# Designing a minibinder against Cas6f/Csy4

Our target is the CRISPR-associated endonuclease Cas6f/Csy4 from Gammaproteobacteria.

Target sequence: MDSYCEVKALPNPEIIQSAVMAELMQTVHALLPAFEGRIGVDFPAYGQQRTLGGIVRLMGTKADIHQLYAQLMNSRTVQDYALLTEPSDIPKQVSHYVCCQRRHTRGNSHFQRLKRRHQGRGTWSDKLEQAMLEKPTLSLSLPYVALKSGSTQQTFLLFIERKPTKHRKIERFNGYGLGLEGSAVPLF

Starting binder: MSEVARLIERLREALEEKFGGSVSEEIRRRAARRGAKAIYKFFYEDPGQSIEEAMREFDRSLNQIPGISEEVKEFMLEQLRKALQ

Here is the predicted structure of the unmutated complex.
Amino acid sequence: MDSYCEVKALPNPEIIQSAVMAELMQTVHALLPAFEGRIGVDFPAYGQQRTLGGIVRLMGTKADIHQLYAQLMNSRTVQDYALLTEPSDIPKQVSHYVCCQRRHTRGNSHFQRLKRRHQGRGTWSDKLEQAMLEKPTLSLSLPYVALKSGSTQQTFLLFIERKPTKHRKIERFNGYGLGLEGSAVPLF
Amino acid sequence: MSEVARLIERLREALEEKFGGSVSEEIRRRAARRGAKAIYKFFYEDPGQSIEEAMREFDRSLNQIPGISEEVKEFMLEQLRKALQ
Repeated sequence: MDSYCEVKALPNPEIIQSAVMAELMQTVHALLPAFEGRIGVDFPAYGQQRTLGGIVRLMGTKADIHQLYAQLMNSRTVQDYALLTEPSDIPKQVSHYVCCQRRHTRGNSHFQRLKRRHQGRGTWSDKLEQAMLEKPTLSLSLPYVALKSGSTQQTFLLFIERKPTKHRKIERFNGYGLGLEGSAVPLF
Repeated sequence: MSEVARLIERLREALEEKFGGSVSEEIRRRAARRGAKAIYKFFYEDPGQSIEEAMREFDRSLNQIPGISEEVKEFMLEQLRKALQ
């Protein structure tokens, strides 16, 4: 992994940034499977106003990023709503990494399912309930984009957690470029 | 209001004034967005881009708009040339 390019949502009076980011992530998902999990993503503006921000940073080998760049240049969504930067080198001396992972939010239904399971086994207690209520929950808002499944056409939310990490190993990424098994990308 | 948003509105207004009765709103909006992007990129994101490179890139981008006429394309190329001079 030695190259990157960025797709930057342009301000638009008709469409808010989060909607553009959803369309950009849909475009990325359509293109990334051809790269067999070698492309990782970061969101340099992550967390601004509780959003992913307006920048998708795509990282891989020089050959892969050059090919992906050419495909992004032909994207109607990118041409209409975004600025695509030319492939550039990742700095050779990177001291920090970031892991961007899909998360499923836990909510009241998750808590109630756990409670019912423990009650059915006779293991539910006031102490256990209090401990579960005091846990930090992933139901606290994470940035997300609303996407459509290509196979079912149903809308779903893709929640993304972005964390600094000690892992320096770059292994594999899913069809959204999100880390699998703790895979991380250079932070620069 | 960002500089890109201002450029979009100015180009949309120019397109509506010239072609509002003859060219669809969708084509005018897409051309305006791509023109504003070309101007913004030239001045703020790629300081090494030549005017000739910017004009070629914009021409290719306009050609990808389904149903765009030569008149609209020539108008937009003229608008870009004026803005980059």

Every structure we discuss, and every gain, loss or tie in binding, is a computational estimate rather than a measurement.

## Round 1

We begin with p.Arg12Lys/p.Arg33Tyr, and the modelled interaction gets weaker. Binder position 12, in helix 1, keeps its positive charge, while position 33, in helix 2, trades its charge for an aromatic ring. Neither the starting binder nor this variant is placed reliably on the target, so we have no contacts to interpret.

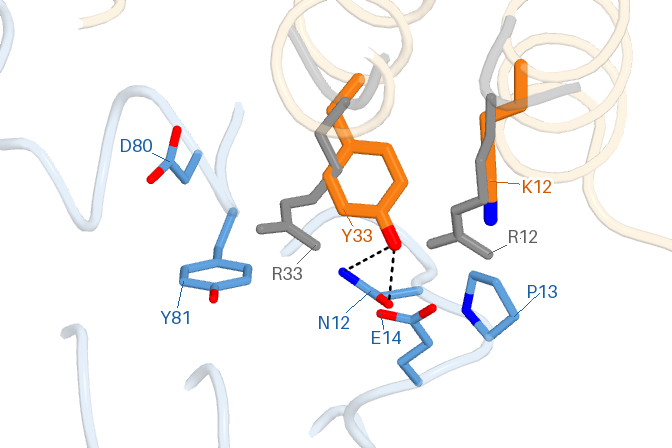
Substitutions p.Arg12Lys/p.Arg33Tyr near target Asn12, Pro13, Glu14, Asp80 and Tyr81, with old side chains in gray, new ones in orange and target residues in blue. Here and below, any dashes link polar atoms that lie close in one sampled model; the discussion ignores those that don't recur across predictions.

## Round 2

Next, p.Ala5Glu/p.Gln64Lys gives a poorer predicted binder than the start. It adds a negative charge to the binder's helix 1 and a positive one to helix 3. The docking remains uncertain, and we cannot separate the two effects.

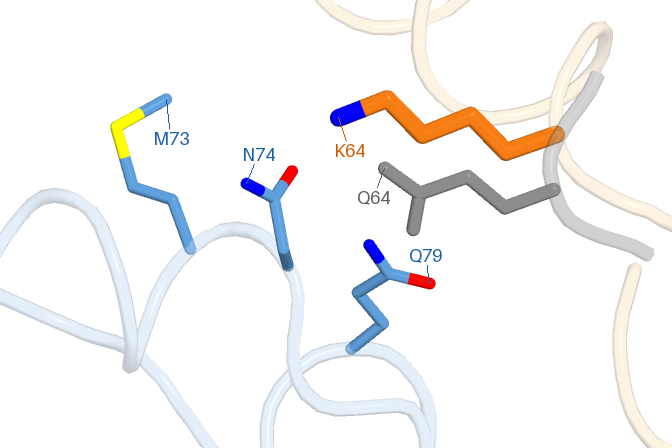
Substitution p.Gln64Lys with target Met73, Asn74 and Gln79.

## Round 3

The pair p.Arg12Lys/p.Gln64Lys is inferior to the start by the score. Both positions now carry lysine's long, flexible, positive side chain, but there is no dependable complex to tell us what either one meets.

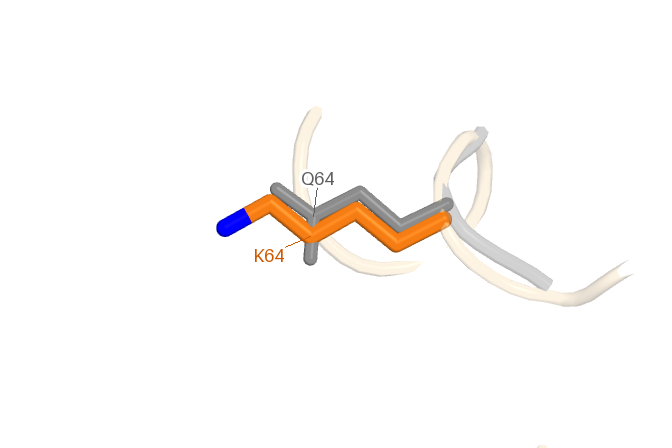
Substitution p.Gln64Lys, with the old binder overlaid on the new pose and no target residue near enough to draw.

## Round 4

With p.Ala5Glu/p.Arg12Lys, we again expect a weaker binder. Both substitutions lie in helix 1, about two turns apart. The binder's position is still unresolved, so contacts offer no explanation.

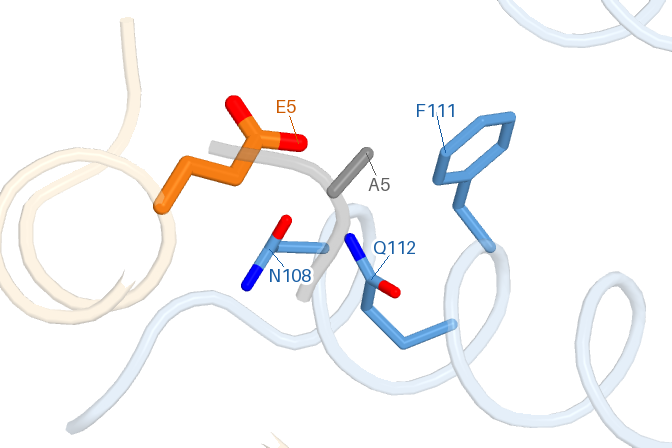
Substitution p.Ala5Glu near target Asn108, Phe111 and Gln112, with the old binder overlaid on the new pose.

## Round 5

On its own, p.Gln64Lys is predicted to diminish binding. Here we can assign the loss to one change, a neutral amide becoming a charged amine in helix 3, although without a trustworthy placement we cannot say why. The starting sequence remains the best design so far.

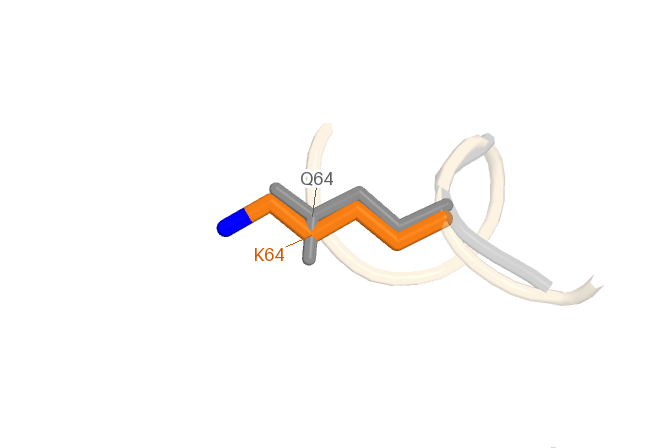
Substitution p.Gln64Lys, with the old binder superimposed on the new pose and no target residue within drawing range.

## Round 6

Combining p.Arg33Tyr/p.Gln64Lys also yields a poorer predicted binder, with no settled position on the target. Since binder Lys64 is unfavorable by itself, this tells us little about the tyrosine.

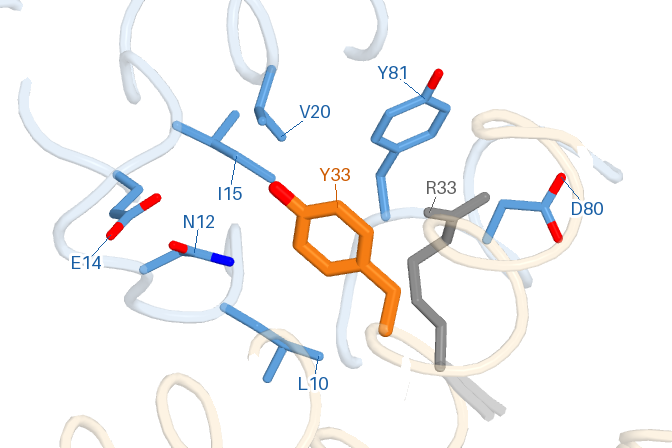
Substitution p.Arg33Tyr among target Leu10, Asn12, Glu14, Ile15, Val20, Asp80 and Tyr81.

## Round 7

Now we make p.Glu9Leu/p.Arg33Tyr, and the modelled interaction gets much stronger. For the first time, the binder has a well-defined place on the target. Its Leu9, in helix 1, rests against target Pro13. Its Tyr33 nestles against target Asn12, Glu14, Asp80 and Tyr81 and forms a hydrogen bond with Glu14, linking a loop of the target to a helical segment.

Why might this work? Leucine offers proline's ring a nonpolar partner, which glutamate does poorly, and tyrosine combines a broad packing surface with a hydroxyl group. We cannot divide the credit, though tyrosine gave no gain in its earlier pairings without Leu9. We carry both substitutions forward.

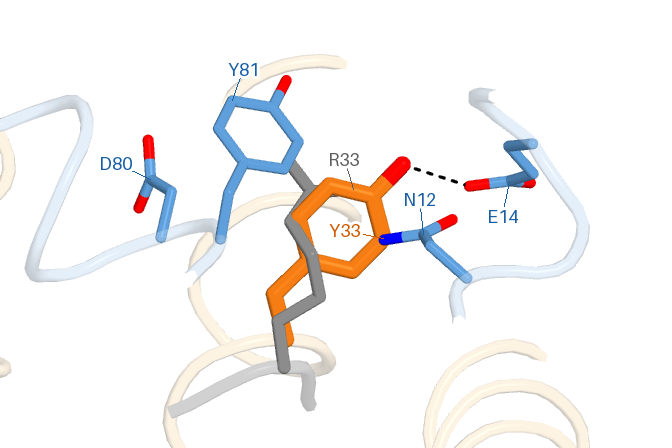
Substitution p.Arg33Tyr with target Asn12, Glu14, Asp80 and Tyr81.

## Round 8

From that new design, p.Ala5Leu/p.Tyr33Arg is predicted to diminish binding sharply. Binder Ala5 had been touching target Pro13, and Tyr33 had been spanning the loop and helix. Now the placement becomes unreliable. Leucine may be too bulky at position 5, or arginine may fail to replace the ring, or both.

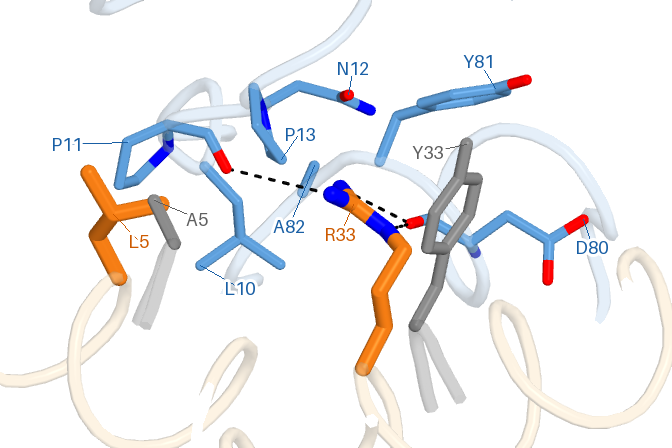
Substitutions p.Ala5Leu/p.Tyr33Arg near target Leu10, Pro11, Asn12, Pro13, Asp80, Tyr81 and Ala82.

## Round 9

The single substitution p.Ala5Glu makes a far poorer predicted binder than the best design so far. Where alanine lay against target Pro13, glutamate lies against Pro11, and the binder shifts. Binder Ile8 loses its contact with target Asn12, and binder Tyr33 loses both its packing and its hydrogen bond with target Glu14.

A plausible reading is that a larger, charged side chain fits badly beside these prolines and pushes the binder out of register. Notice how the effects reach another helix. We keep alanine.

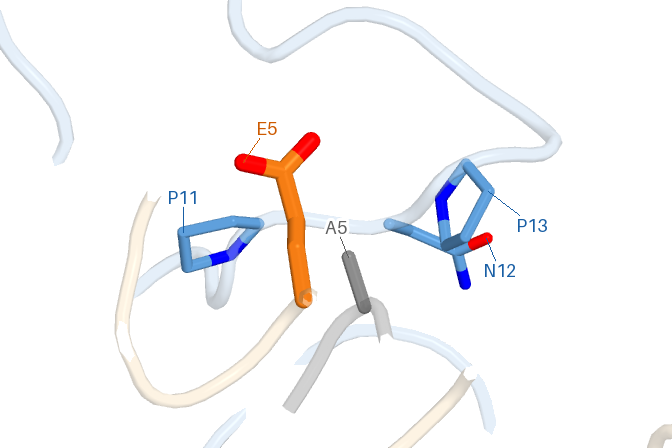
Substitution p.Ala5Glu beside target Pro11, Asn12 and Pro13.

## Round 10

We return to p.Gln64Lys, now with Leu9 and Tyr33 present, and the result is far inferior by the score. Binder Gln64 had formed a hydrogen bond with target Gln79; with lysine, no reliable complex emerges. An amide can both donate and accept hydrogen bonds, whereas lysine only donates and brings a charge. That may matter here, although it cannot be confirmed for the loss in round 5.

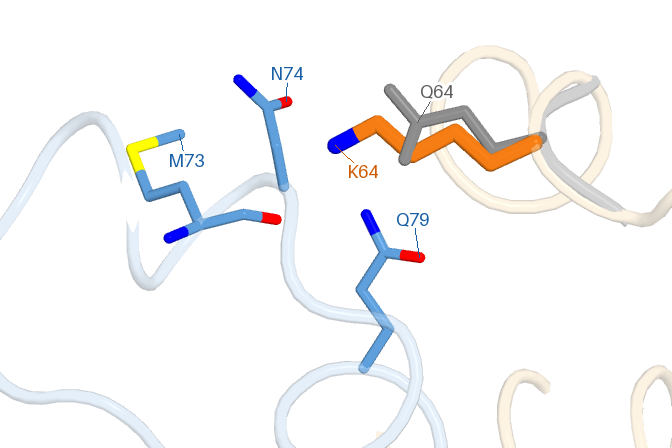
Substitution p.Gln64Lys near target Met73, Asn74 and Gln79, with the variant overlaid on the earlier design's pose.

## Round 11

With p.Arg12Gln/p.Tyr33Arg, we expect a much weaker binder. Both original residues engaged target Glu14, binder Arg12 through a salt bridge and Tyr33 through packing and a hydrogen bond. Neutral glutamine cannot form that salt bridge, and the docking becomes uncertain. Disturbing both partners of Glu14 may be the cause, but we cannot weigh them separately.

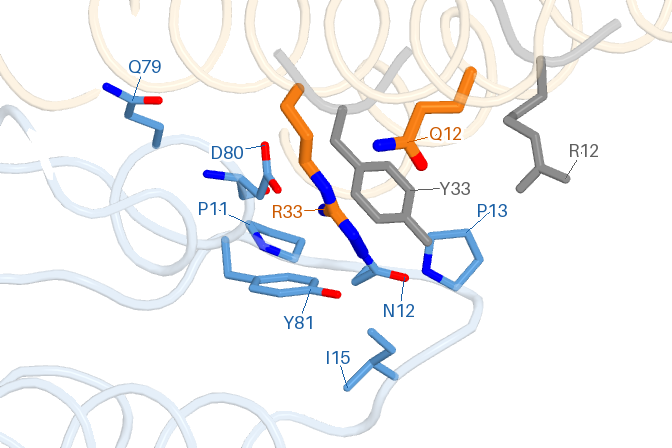
Substitutions p.Arg12Gln/p.Tyr33Arg near target Pro11, Asn12, Pro13, Ile15, Gln79, Asp80 and Tyr81.

## Round 12

For p.Ala5Glu/p.Arg34Tyr, the modelled interaction gets far weaker, and the binder loses its defined position. Besides Ala5, we give up Arg34 in helix 2, which packed against and hydrogen-bonded to target Gln79 and formed a salt bridge with Asp80. Tyrosine cannot supply that charge. Still, Glu5 alone already causes a large loss, so the cost at position 34 remains unknown.

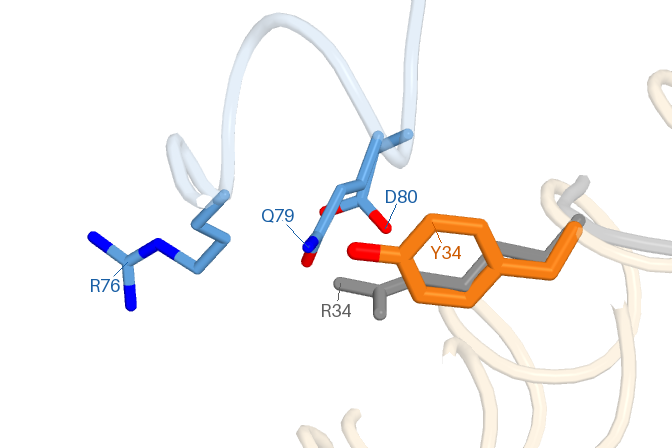
Substitution p.Arg34Tyr near target Arg76, Gln79 and Asp80, with the variant overlaid on the earlier design's pose.

## Round 13

Taken alone, p.Arg12Lys is predicted to boost binding over the round 7 design. Lysine preserves the salt bridge with target Glu14 and also packs against that residue, while binder Tyr33 gives up its own packing there but keeps its hydrogen bond.

Perhaps the slimmer lysine fits this spot more comfortably. The same substitution appeared in losing pairs in rounds 1, 3 and 4, but those had other changes and no established interface, so its benefit may depend on context. Lys12 joins the best design so far.

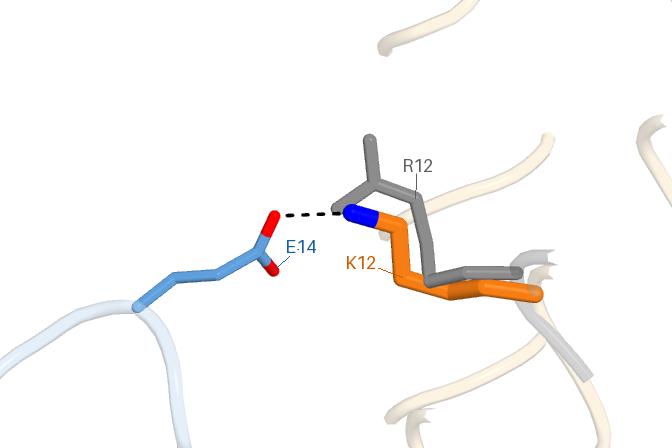
Substitution p.Arg12Lys beside target Glu14.

## Round 14

The pair p.Arg29Lys/p.Glu45Val, both in helix 2, gives a better predicted binder. Position 29 only grazes target Glu14, before and after. At position 45, valine gives up glutamate's salt bridge with target Lys8 but maintains contact with Leu83, on a target strand. Elsewhere, binder Tyr33 regains its packing against Glu14, and binder Lys41 loses touch with Leu83.

Valine may be a more suitable neighbor for leucine, and an exposed salt bridge is often worth little. Neither substitution is tested alone, however, so we credit the pair and keep both.

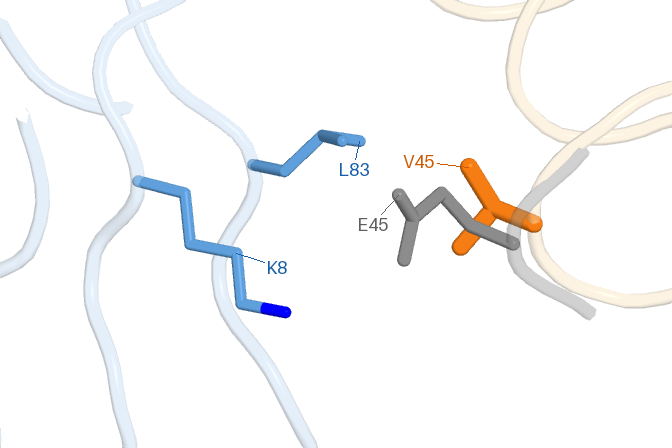
Substitution p.Glu45Val with target Lys8 and Leu83.

## Round 15

Against this updated design, p.Leu7Glu/p.Tyr33Arg is far inferior by the score. Binder Leu7, in helix 1, had no consistent target contact, so any harm from glutamate may be indirect, perhaps through the binder's own fold. Arginine again replaces the ring that met target Asn12, Glu14, Asp80 and Tyr81, and again the placement becomes unreliable. All three reversions of Tyr33 bring large predicted losses, which points to its importance, though each comes with a second substitution.

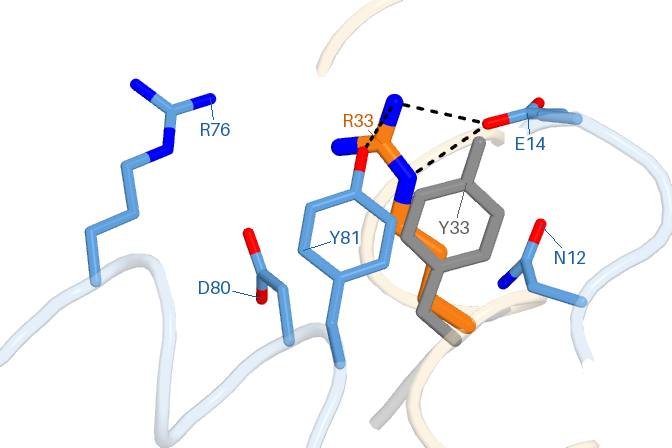
Substitution p.Tyr33Arg near target Asn12, Glu14, Arg76, Asp80 and Tyr81.

## The resulting design

The overall best comes from round 14 and carries p.Glu9Leu/p.Arg12Lys/p.Arg29Lys/p.Arg33Tyr/p.Glu45Val. It is expected to be a much stronger binder than the start, and its interface is modelled with confidence.

Final binder: MSEVARLILRLKEALEEKFGGSVSEEIRKRAAYRGAKAIYKFFYVDPGQSIEEAMREFDRSLNQIPGISEEVKEFMLEQLRKALQ

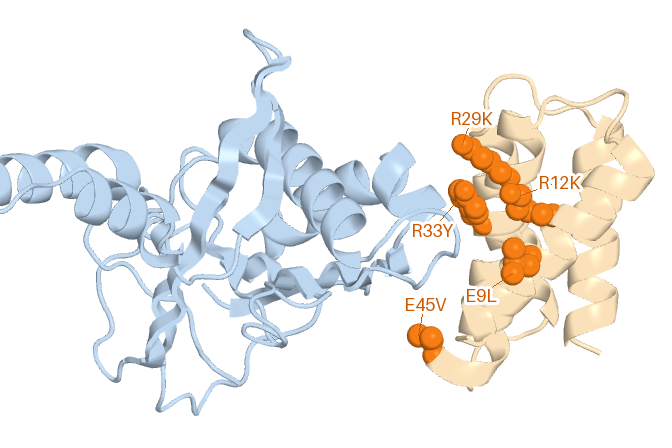
The whole final complex, with the target in pale blue, the binder in pale orange and side chains that differ from the start as orange spheres.

## What this target wants

First, the predictions favor nonpolar side chains along the target's proline-containing loop. Binder Val4 meets Pro11, as does the small polar Ser2, while Ile8 and Leu9 cover Pro13. Position 5 does best as alanine among the residues tried.

Second, they favor tyrosine at binder position 33, reaching from target Asn12 and Glu14 to Asp80 and Tyr81, together with a positive residue at position 12, preferably lysine, to pair with Glu14.

Third, the modelled interface is polar along the target helix. Binder Arg30 and Arg34 form salt bridges with Asp80, Glu26 pairs with Arg76, and Ser61 hydrogen-bonds to Gln79. Binder Lys37 bonds to the backbone of target Val78, Gln79 and Ala82, and joins Tyr40 and Val45 around the nonpolar Leu83. Most of these positions were never varied, so their roles rest on the structure alone. The same goes for the like charges left close together: binder Glu25 near target Glu14, and binder Arg30 near target Arg76.

And what should we avoid? The predictions argue most directly against glutamate at binder position 5 and lysine in place of Gln64, and, from paired substitutions, against giving up the tyrosine at position 33.